# Mutating an antibody against a Caulobacter DUF2188 protein

The target was a DUF2188 domain-containing protein from Caulobacter, possibly just one domain of it. The binder was an antibody Fv, numbered sequentially along VH and VL.

Target: MNKSLGERIVITVCRNEGLWAAEEAGVYFGASADKDIAKASAAKRARERMGQGHTCQIRISGEHGFAI

Starting design: VH: EVQLVESGGGLVQPGGSLRLSCATSGFTFDDSLMSWVRQPPGKALEWLGFIRQGVMGGTTEYSASVKGRFSISRDNSQSILYLQMNTLRAEDSATYYCARERFSINALKYWGQGTSVTVSS VL: DIVMTQSPSSLAVSAGEKVTMSCKSSQSLFASAVGQNLLAWYQQKPGQSPKLLIYWASTRLSGVPDRFTGSGSGTDFTLTINGVQAEDLAVYYCKQNPRLMTFGGGTKLELK

The two are predicted to dock like this:
Amino acid sequence: MNKSLGERIVITVCRNEGLWAAEEAGVYFGASADKDIAKASAAKRARERMGQGHTCQIRISGEHGFAI
Amino acid sequence: EVQLVESGGGLVQPGGSLRLSCATSGFTFDDSLMSWVRQPPGKALEWLGFIRQGVMGGTTEYSASVKGRFSISRDNSQSILYLQMNTLRAEDSATYYCARERFSINALKYWGQGTSVTVSS
Amino acid sequence: DIVMTQSPSSLAVSAGEKVTMSCKSSQSLFASAVGQNLLAWYQQKPGQSPKLLIYWASTRLSGVPDRFTGSGSGTDFTLTINGVQAEDLAVYYCKQNPRLMTFGGGTKLELK
């Protein structure tokens, strides 16, 4: 594993404890029974981080991810 | 019903190594973020690191105090969390806890009873 | 890293009194992705493992008595025990979550 993502932010949507949530650097957010709500939360977060000058990748557990 | 049980503590010489285990039950271990936390006698709690669930690649993060000397691993088939401690020092003497974060509250909700490590100097 | 500073380091009170203890962080604990301050309070009674009391700065975990109140935001947080009881004898720790995790040094509560 890289000790740095080269300033690339990875946001992962995954199942956790029977719900869907997004995770960035150990912080979970956007928890929902609805996978699309968790995916929307990840996309919103990625746009915020890109606005701060980072590149982002969204990964979705069980699917192919996509970059923003 | 959620249980976390640490084992493998004991007496070890400085410079030595020790592996701790945390046996778990009563929850789906595979999708849990797991942490190690230690407490030297009479001192404060110190978070050491966590390991992500397997669907996240089982990646780890460490506190600066143990990075490079300690490593966290998991055996999802047996529901066991491990802490490998290398190059042990007297200041590593502590009770070691495993803990499970509840992601929906961003906090360590479940704790084991702890296992004691003494590094004799 | 985020430095967590708790004060006082210890205090002694009589049963039934109100106790206030402070936790300060070197950086804001507000996580915009969550919309919450990621600060938790833990109780550790003598000889026991830590027990979660409060998460998100002010939300009591189910089963925690309402005499425990968490407050504050950003960098300044307070745990208040309104009407201390004998079973509250413990060390209380705060912990931050947004930058990995860091515990404070603890506040030891003693009864006179």

The site consisted mainly of strands and loops. VH covered target Tyr28 and met the acidic Glu17 and Glu23 with arginines, while VL lay against target Val27, Phe29 and the helical Arg45.

All structures and outcomes here were computed, with a model's assessment of the interface standing in for an assay. Each mutant was built from the incumbent, the best design so far, and compared with it.

## 1. VH Phe50 to Ile, Arg52 to Val and Phe103 to His

Predicted affinity decreased sharply, and no reliable pose emerged. In CDR-H2, Phe50 had rested on target Gly26, and Arg52 had formed a salt bridge with target Glu23. In CDR-H3, Phe103 had covered a broad patch including target Leu19, Ala21 and Tyr28. Losing both charge pairing and hydrophobic bulk could explain the result, but no single mutation could be blamed.

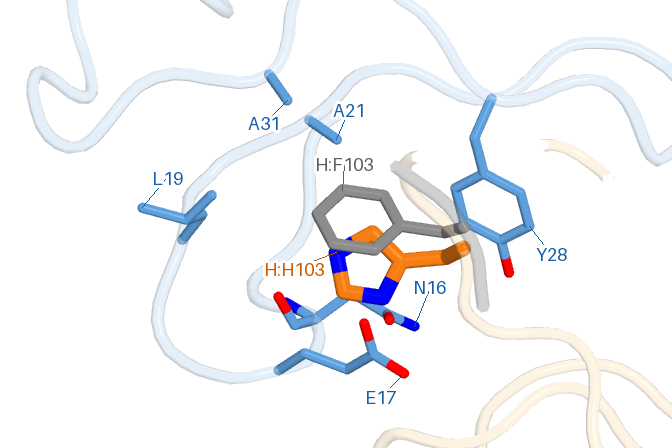
VH Phe103 to His, overlaid on the earlier pose near target Leu19, Ala21 and Tyr28, with the old side chain gray, the new one orange and target residues blue. Each close-up shows one of several predicted models, with close polar atoms joined by dashes; the text counts only contacts that most of the models share.

## 2. VH Asp31 to Asn

Predicted affinity was essentially unchanged, and the incumbent stayed. This CDR-H1 position kept its backbone hydrogen bond to target Asn16, but lost its close fit against that residue and its bond to the target Glu17 backbone. The negative charge seemed dispensable.

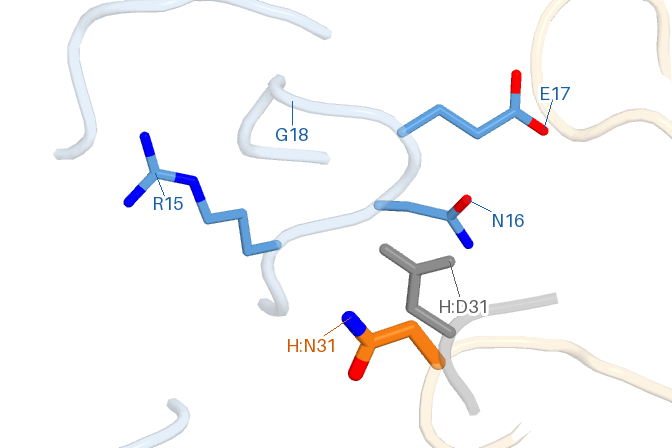
VH Asp31 to Asn beside target Asn16 and Glu17.

## 3. VH Arg52 to Ile

This mutation was predicted to weaken binding, and the model could not place the mutant with confidence. Short, nonpolar isoleucine cannot pair with a carboxylate, so losing the salt bridge to target Glu23 was the likely cause.

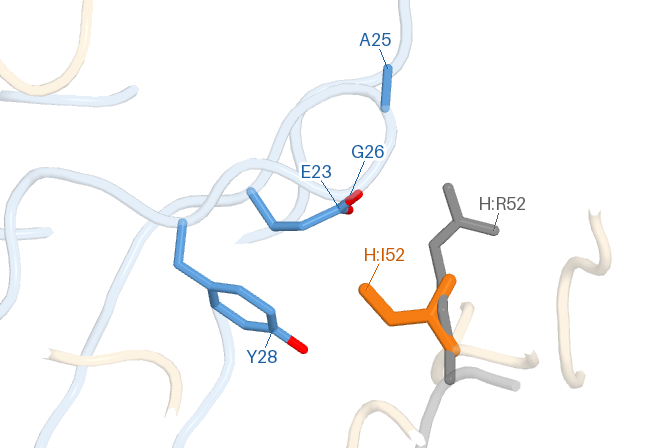
VH Arg52 to Ile near target Glu23.

## 4. VH Val55 to Ala and Met56 to Ala

The pair was predicted to boost binding and became the incumbent. In CDR-H2, position 55 grazed target Cys14 and Ser61 both before and after. Met56 had pressed against target Thr12, Cys14 and Glu23, whereas Ala56 only brushed Thr12 and Cys14.

Nearby, VH Gln53 gave up its hydrogen bond to target Tyr28, bonded instead to Asn16 and the Arg15 backbone, and settled against Cys14. Smaller side chains may have let the loop seat better, though neither mutation was tested alone.

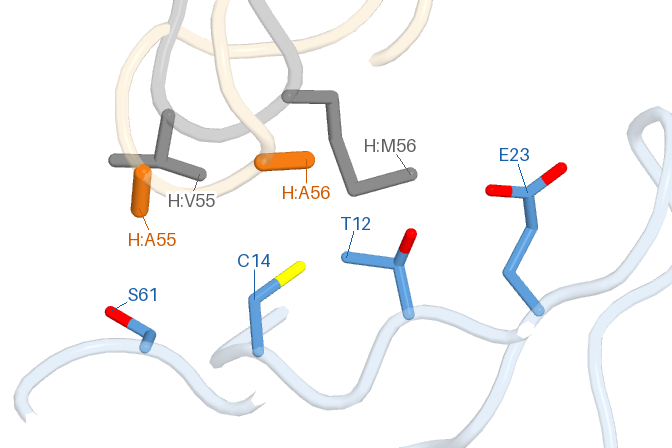
VH Val55 to Ala and Met56 to Ala with target Thr12, Cys14, Glu23 and Ser61.

## 5. VH Gln53 to Glu

Predicted affinity decreased. Glu53 still touched target Cys14 and bonded to Asn16, but exchanged the bond to the Arg15 backbone for one to Tyr28. Glutamine can donate hydrogen bonds, while charged glutamate only accepts them, and the added charge may have suited an already acidic site poorly.

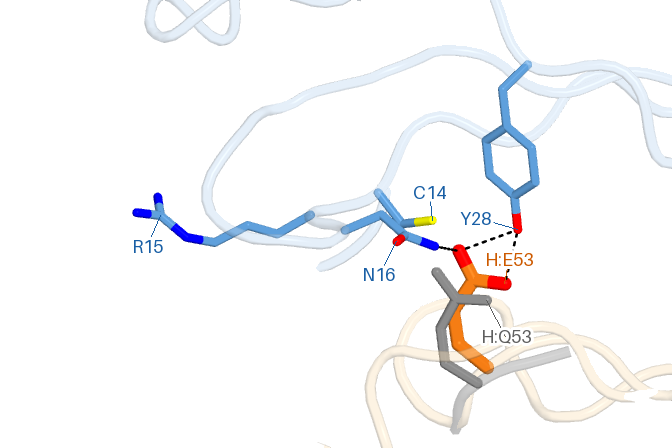
VH Gln53 to Glu among target Cys14, Arg15, Asn16 and Tyr28.

## 6. VH Arg52 to Tyr

Tyrosine was predicted to diminish binding. It lay against target Glu23 but could not form the salt bridge, and VH Gln53 switched its hydrogen bonding back to target Tyr28. Together with the isoleucine result, this suggested that position 52 needed charge as well as reach.

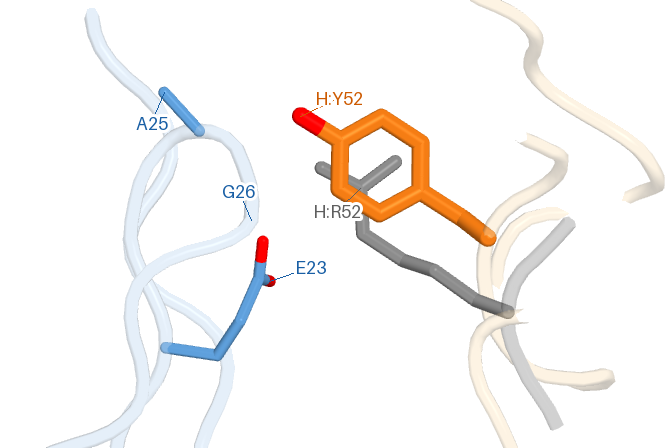
VH Arg52 to Tyr next to target Glu23.

## 7. VL Arg99 to Gln

Predicted affinity increased, making this the incumbent. Neither side chain held a consistent target contact from this CDR-L3 position. Elsewhere, VH Gln53 traded its bond to the target Arg15 backbone for one to Tyr28. The contacts did not clearly explain the gain.

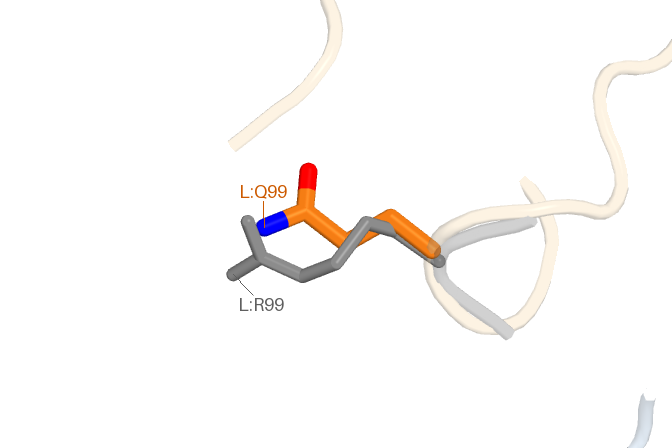
VL Arg99 to Gln, with no target residue close enough to be drawn.

## 8. VH Leu33 to Tyr

The mutation was predicted to weaken binding. From CDR-H1, leucine had leaned on target Tyr28. Tyrosine kept that contact, reached target Cys14 and hydrogen-bonded to Glu23. However, VH Arg52 lost its close fit against Glu23, and VH Gln53 lost its bonds to target Asn16 and Tyr28. The larger ring probably gained its contacts at its neighbours' expense.

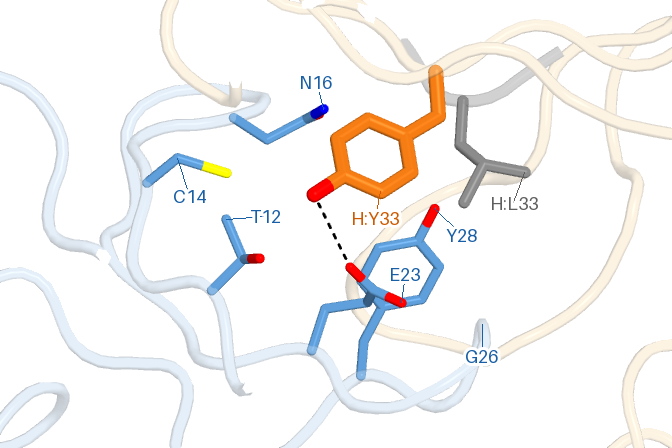
VH Leu33 to Tyr with target Cys14, Glu23 and Tyr28.

## 9. VH Phe50 to Met and VL Ala33 to Ile

Predicted affinity fell steeply. Met50 covered target Ala25 and Gly26, as phenylalanine had. In CDR-L1, Ile33 kept the contact with target Phe29 and added Arg45, while VH Gln53 lost its bond to target Tyr28. These modest changes hardly accounted for the drop. A flat ring may suit the exposed backbone at Gly26 better, or isoleucine may have been too bulky.

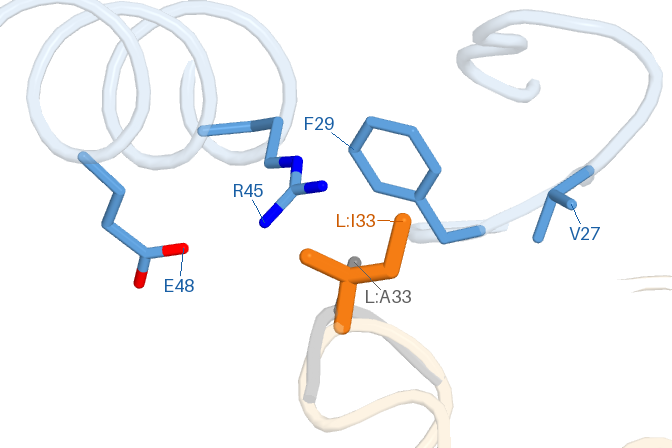
VL Ala33 to Ile near target Phe29 and Arg45.

## 10. VH Ala55 to Ile

Isoleucine was predicted to diminish binding. It sat firmly against target Cys14 and Ser61, which alanine had only skimmed, but VH Ala56 lost contact with target Thr12. A branched side chain may have propped the loop away, consistent with the earlier predicted gain when Val55 and Met56 were trimmed.

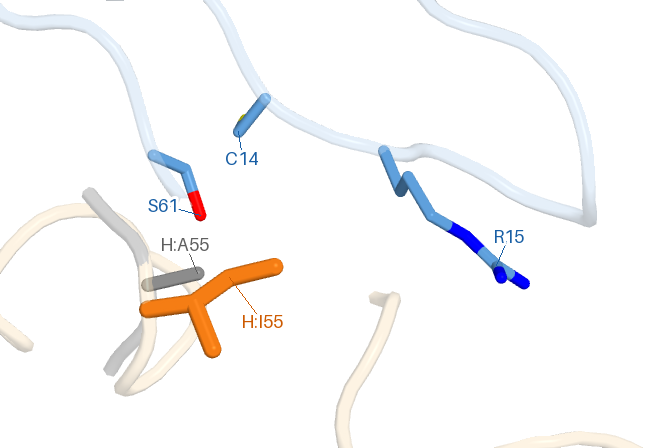
VH Ala55 to Ile beside target Cys14 and Ser61.

## 11. VL Ala33 to Ser

Predicted affinity held about level, leaving the incumbent in place. Serine rested against target Phe29 as alanine had, and neighbouring VL Ser32 gained a hydrogen bond to target Arg45. The position apparently tolerated either small side chain.

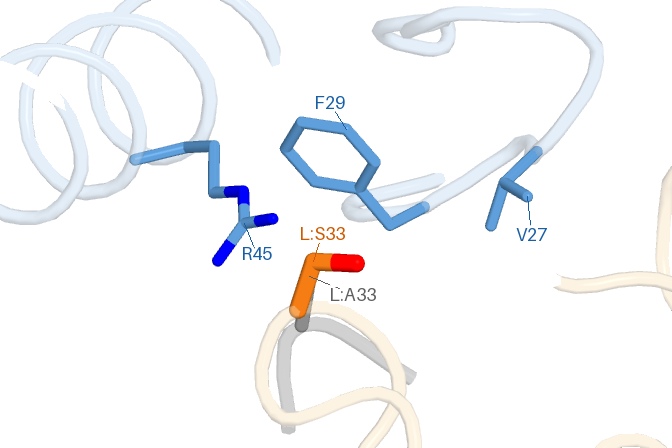
VL Ala33 to Ser near target Phe29 and Arg45.

## 12. VH Leu33 to Gly, VH Glu101 to Tyr and VL Pro98 to Ala

This combination was predicted to weaken binding greatly. Gly33 lost leucine's contact with target Tyr28. In CDR-H3, Tyr101 stayed against Tyr28 and added a hydrogen bond to the target Gly26 backbone. VL position 98 remained marginally in touch with target Val27, while CDR-H2 lost contacts with target Thr12, Cys14 and Ala25. A cavity at position 33 or looser loops were plausible causes, but could not be separated.

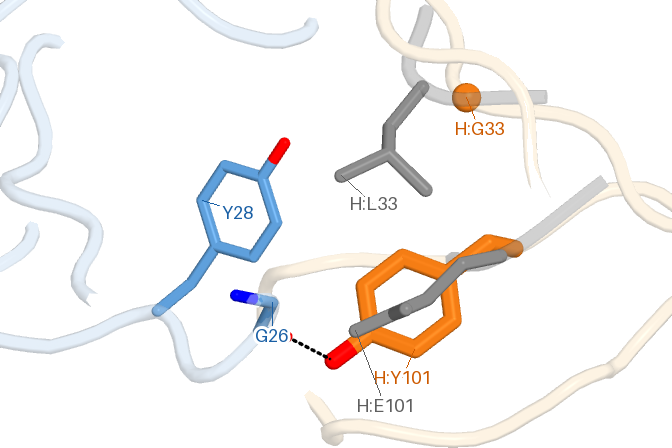
VH Glu101 to Tyr and Leu33 to Gly around target Gly26 and Tyr28.

## 13. VL Ala31 to Asp

Aspartate was predicted to strengthen binding, and this mutant took over as incumbent. Alanine had made no lasting target contact from this CDR-L1 position, whereas aspartate formed a salt bridge with target Arg45. VL Val34 also came to rest on target Phe29. Giving the arginine an acidic partner probably secured this edge of the interface.

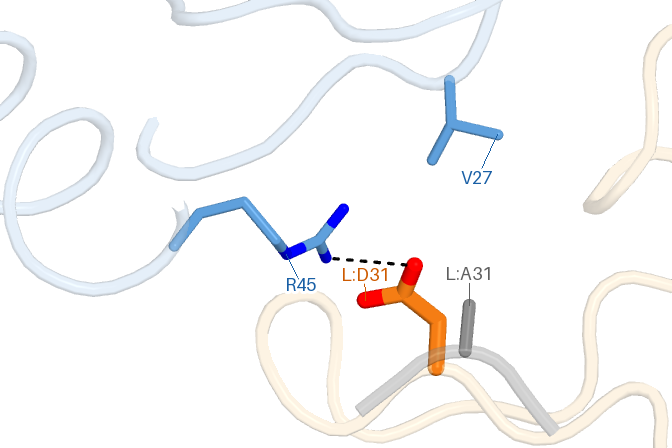
VL Ala31 to Asp with target Val27 and Arg45.

## 14. VH Asp31 to Glu, VL Ser32 to Gly and VL Gln99 to His

Predicted affinity increased, and the triple mutant became the incumbent. VH Asp31 had by then been only loosely touching target Arg15, Asn16 and Glu17, and the longer glutamate hydrogen-bonded to the Glu17 backbone. VL Gly32 gave up serine's faint contact with target Glu48. VL Gln99 had come to bond with target Asn2, whereas histidine lay against both Met1 and Asn2 and bonded to the Met1 backbone.

The new backbone bonds may have outweighed the contacts that VH Gln53 and Glu101 lost with target Tyr28, but the credit belonged to the set.

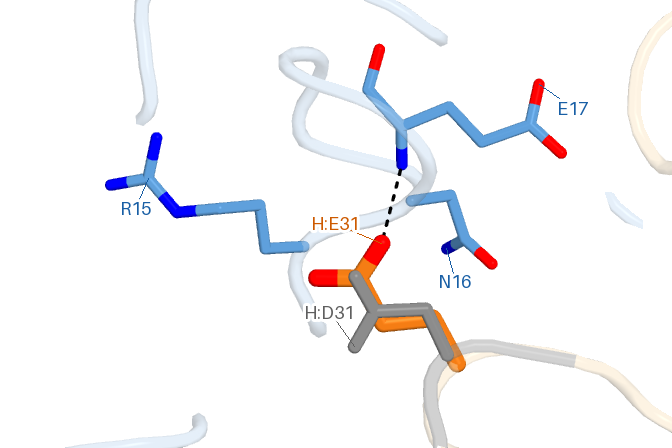
VH Asp31 to Glu beside target Arg15, Asn16 and Glu17.

## 15. VH Arg52 to Ser and VL Leu100 to Phe

The pair was predicted to diminish binding. In CDR-L3, Phe100 kept leucine's contact with target Ala25 and added Asn2. Ser52 scarcely reached target Glu23, and VH Glu31 lost its bond to the target Glu17 backbone. Given the earlier Arg52 mutants, the missing salt bridge was the likelier cause, though Phe100 was never tested alone.

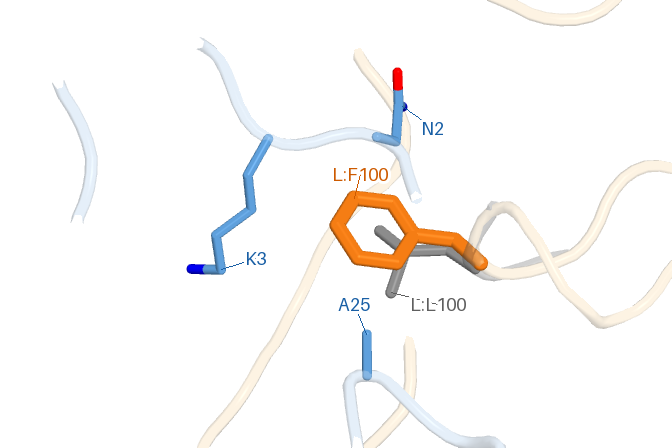
VL Leu100 to Phe near target Asn2, Lys3 and Ala25.

## What this target wanted

Mutant 14 was the best design, with a confidently modelled interface and a predicted affinity far above the start. It carried VH Glu31, Ala55 and Ala56, with VL Asp31, Gly32 and His99.

Final design: VH: EVQLVESGGGLVQPGGSLRLSCATSGFTFDESLMSWVRQPPGKALEWLGFIRQGAAGGTTEYSASVKGRFSISRDNSQSILYLQMNTLRAEDSATYYCARERFSINALKYWGQGTSVTVSS VL: DIVMTQSPSSLAVSAGEKVTMSCKSSQSLFDGAVGQNLLAWYQQKPGQSPKLLIYWASTRLSGVPDRFTGSGSGTDFTLTINGVQAEDLAVYYCKQNPHLMTFGGGTKLELK

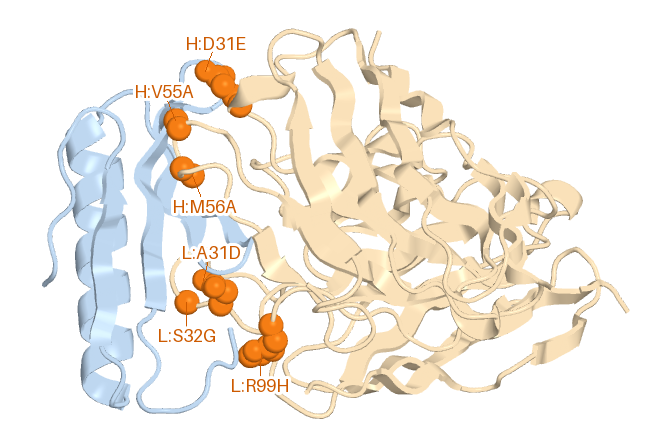
The final complex, with the target pale blue, the binder pale orange and side chains that differ from the start as orange spheres.

The predictions favored matching the target's charges, with VH Arg52 against target Glu23 and VL Asp31 against target Arg45. VH Arg100 and Arg102 paired with target Glu17, although neither was varied.

Between these sites, the favored design kept hydrophobic cover: VH Leu33 and Phe103 on target Tyr28, VH Phe50 over target Ala25 and Gly26, and VL Leu38 on target Val27. The two phenylalanines were changed only in combinations, so their individual importance remained uncertain.

The predictions also favored small residues at VH 55 and 56 near target Thr12 and Cys14, neutral glutamine at VH 53, and alanine or serine at VL 33 against target Phe29. At VL 99, near the target's N-terminus, they preferred glutamine to arginine, with histidine arriving as part of a favorable set.

They argued against replacing VH Arg52, making VH 53 acidic, or enlarging VH 33 or 55, even when the larger side chain touched more of the target.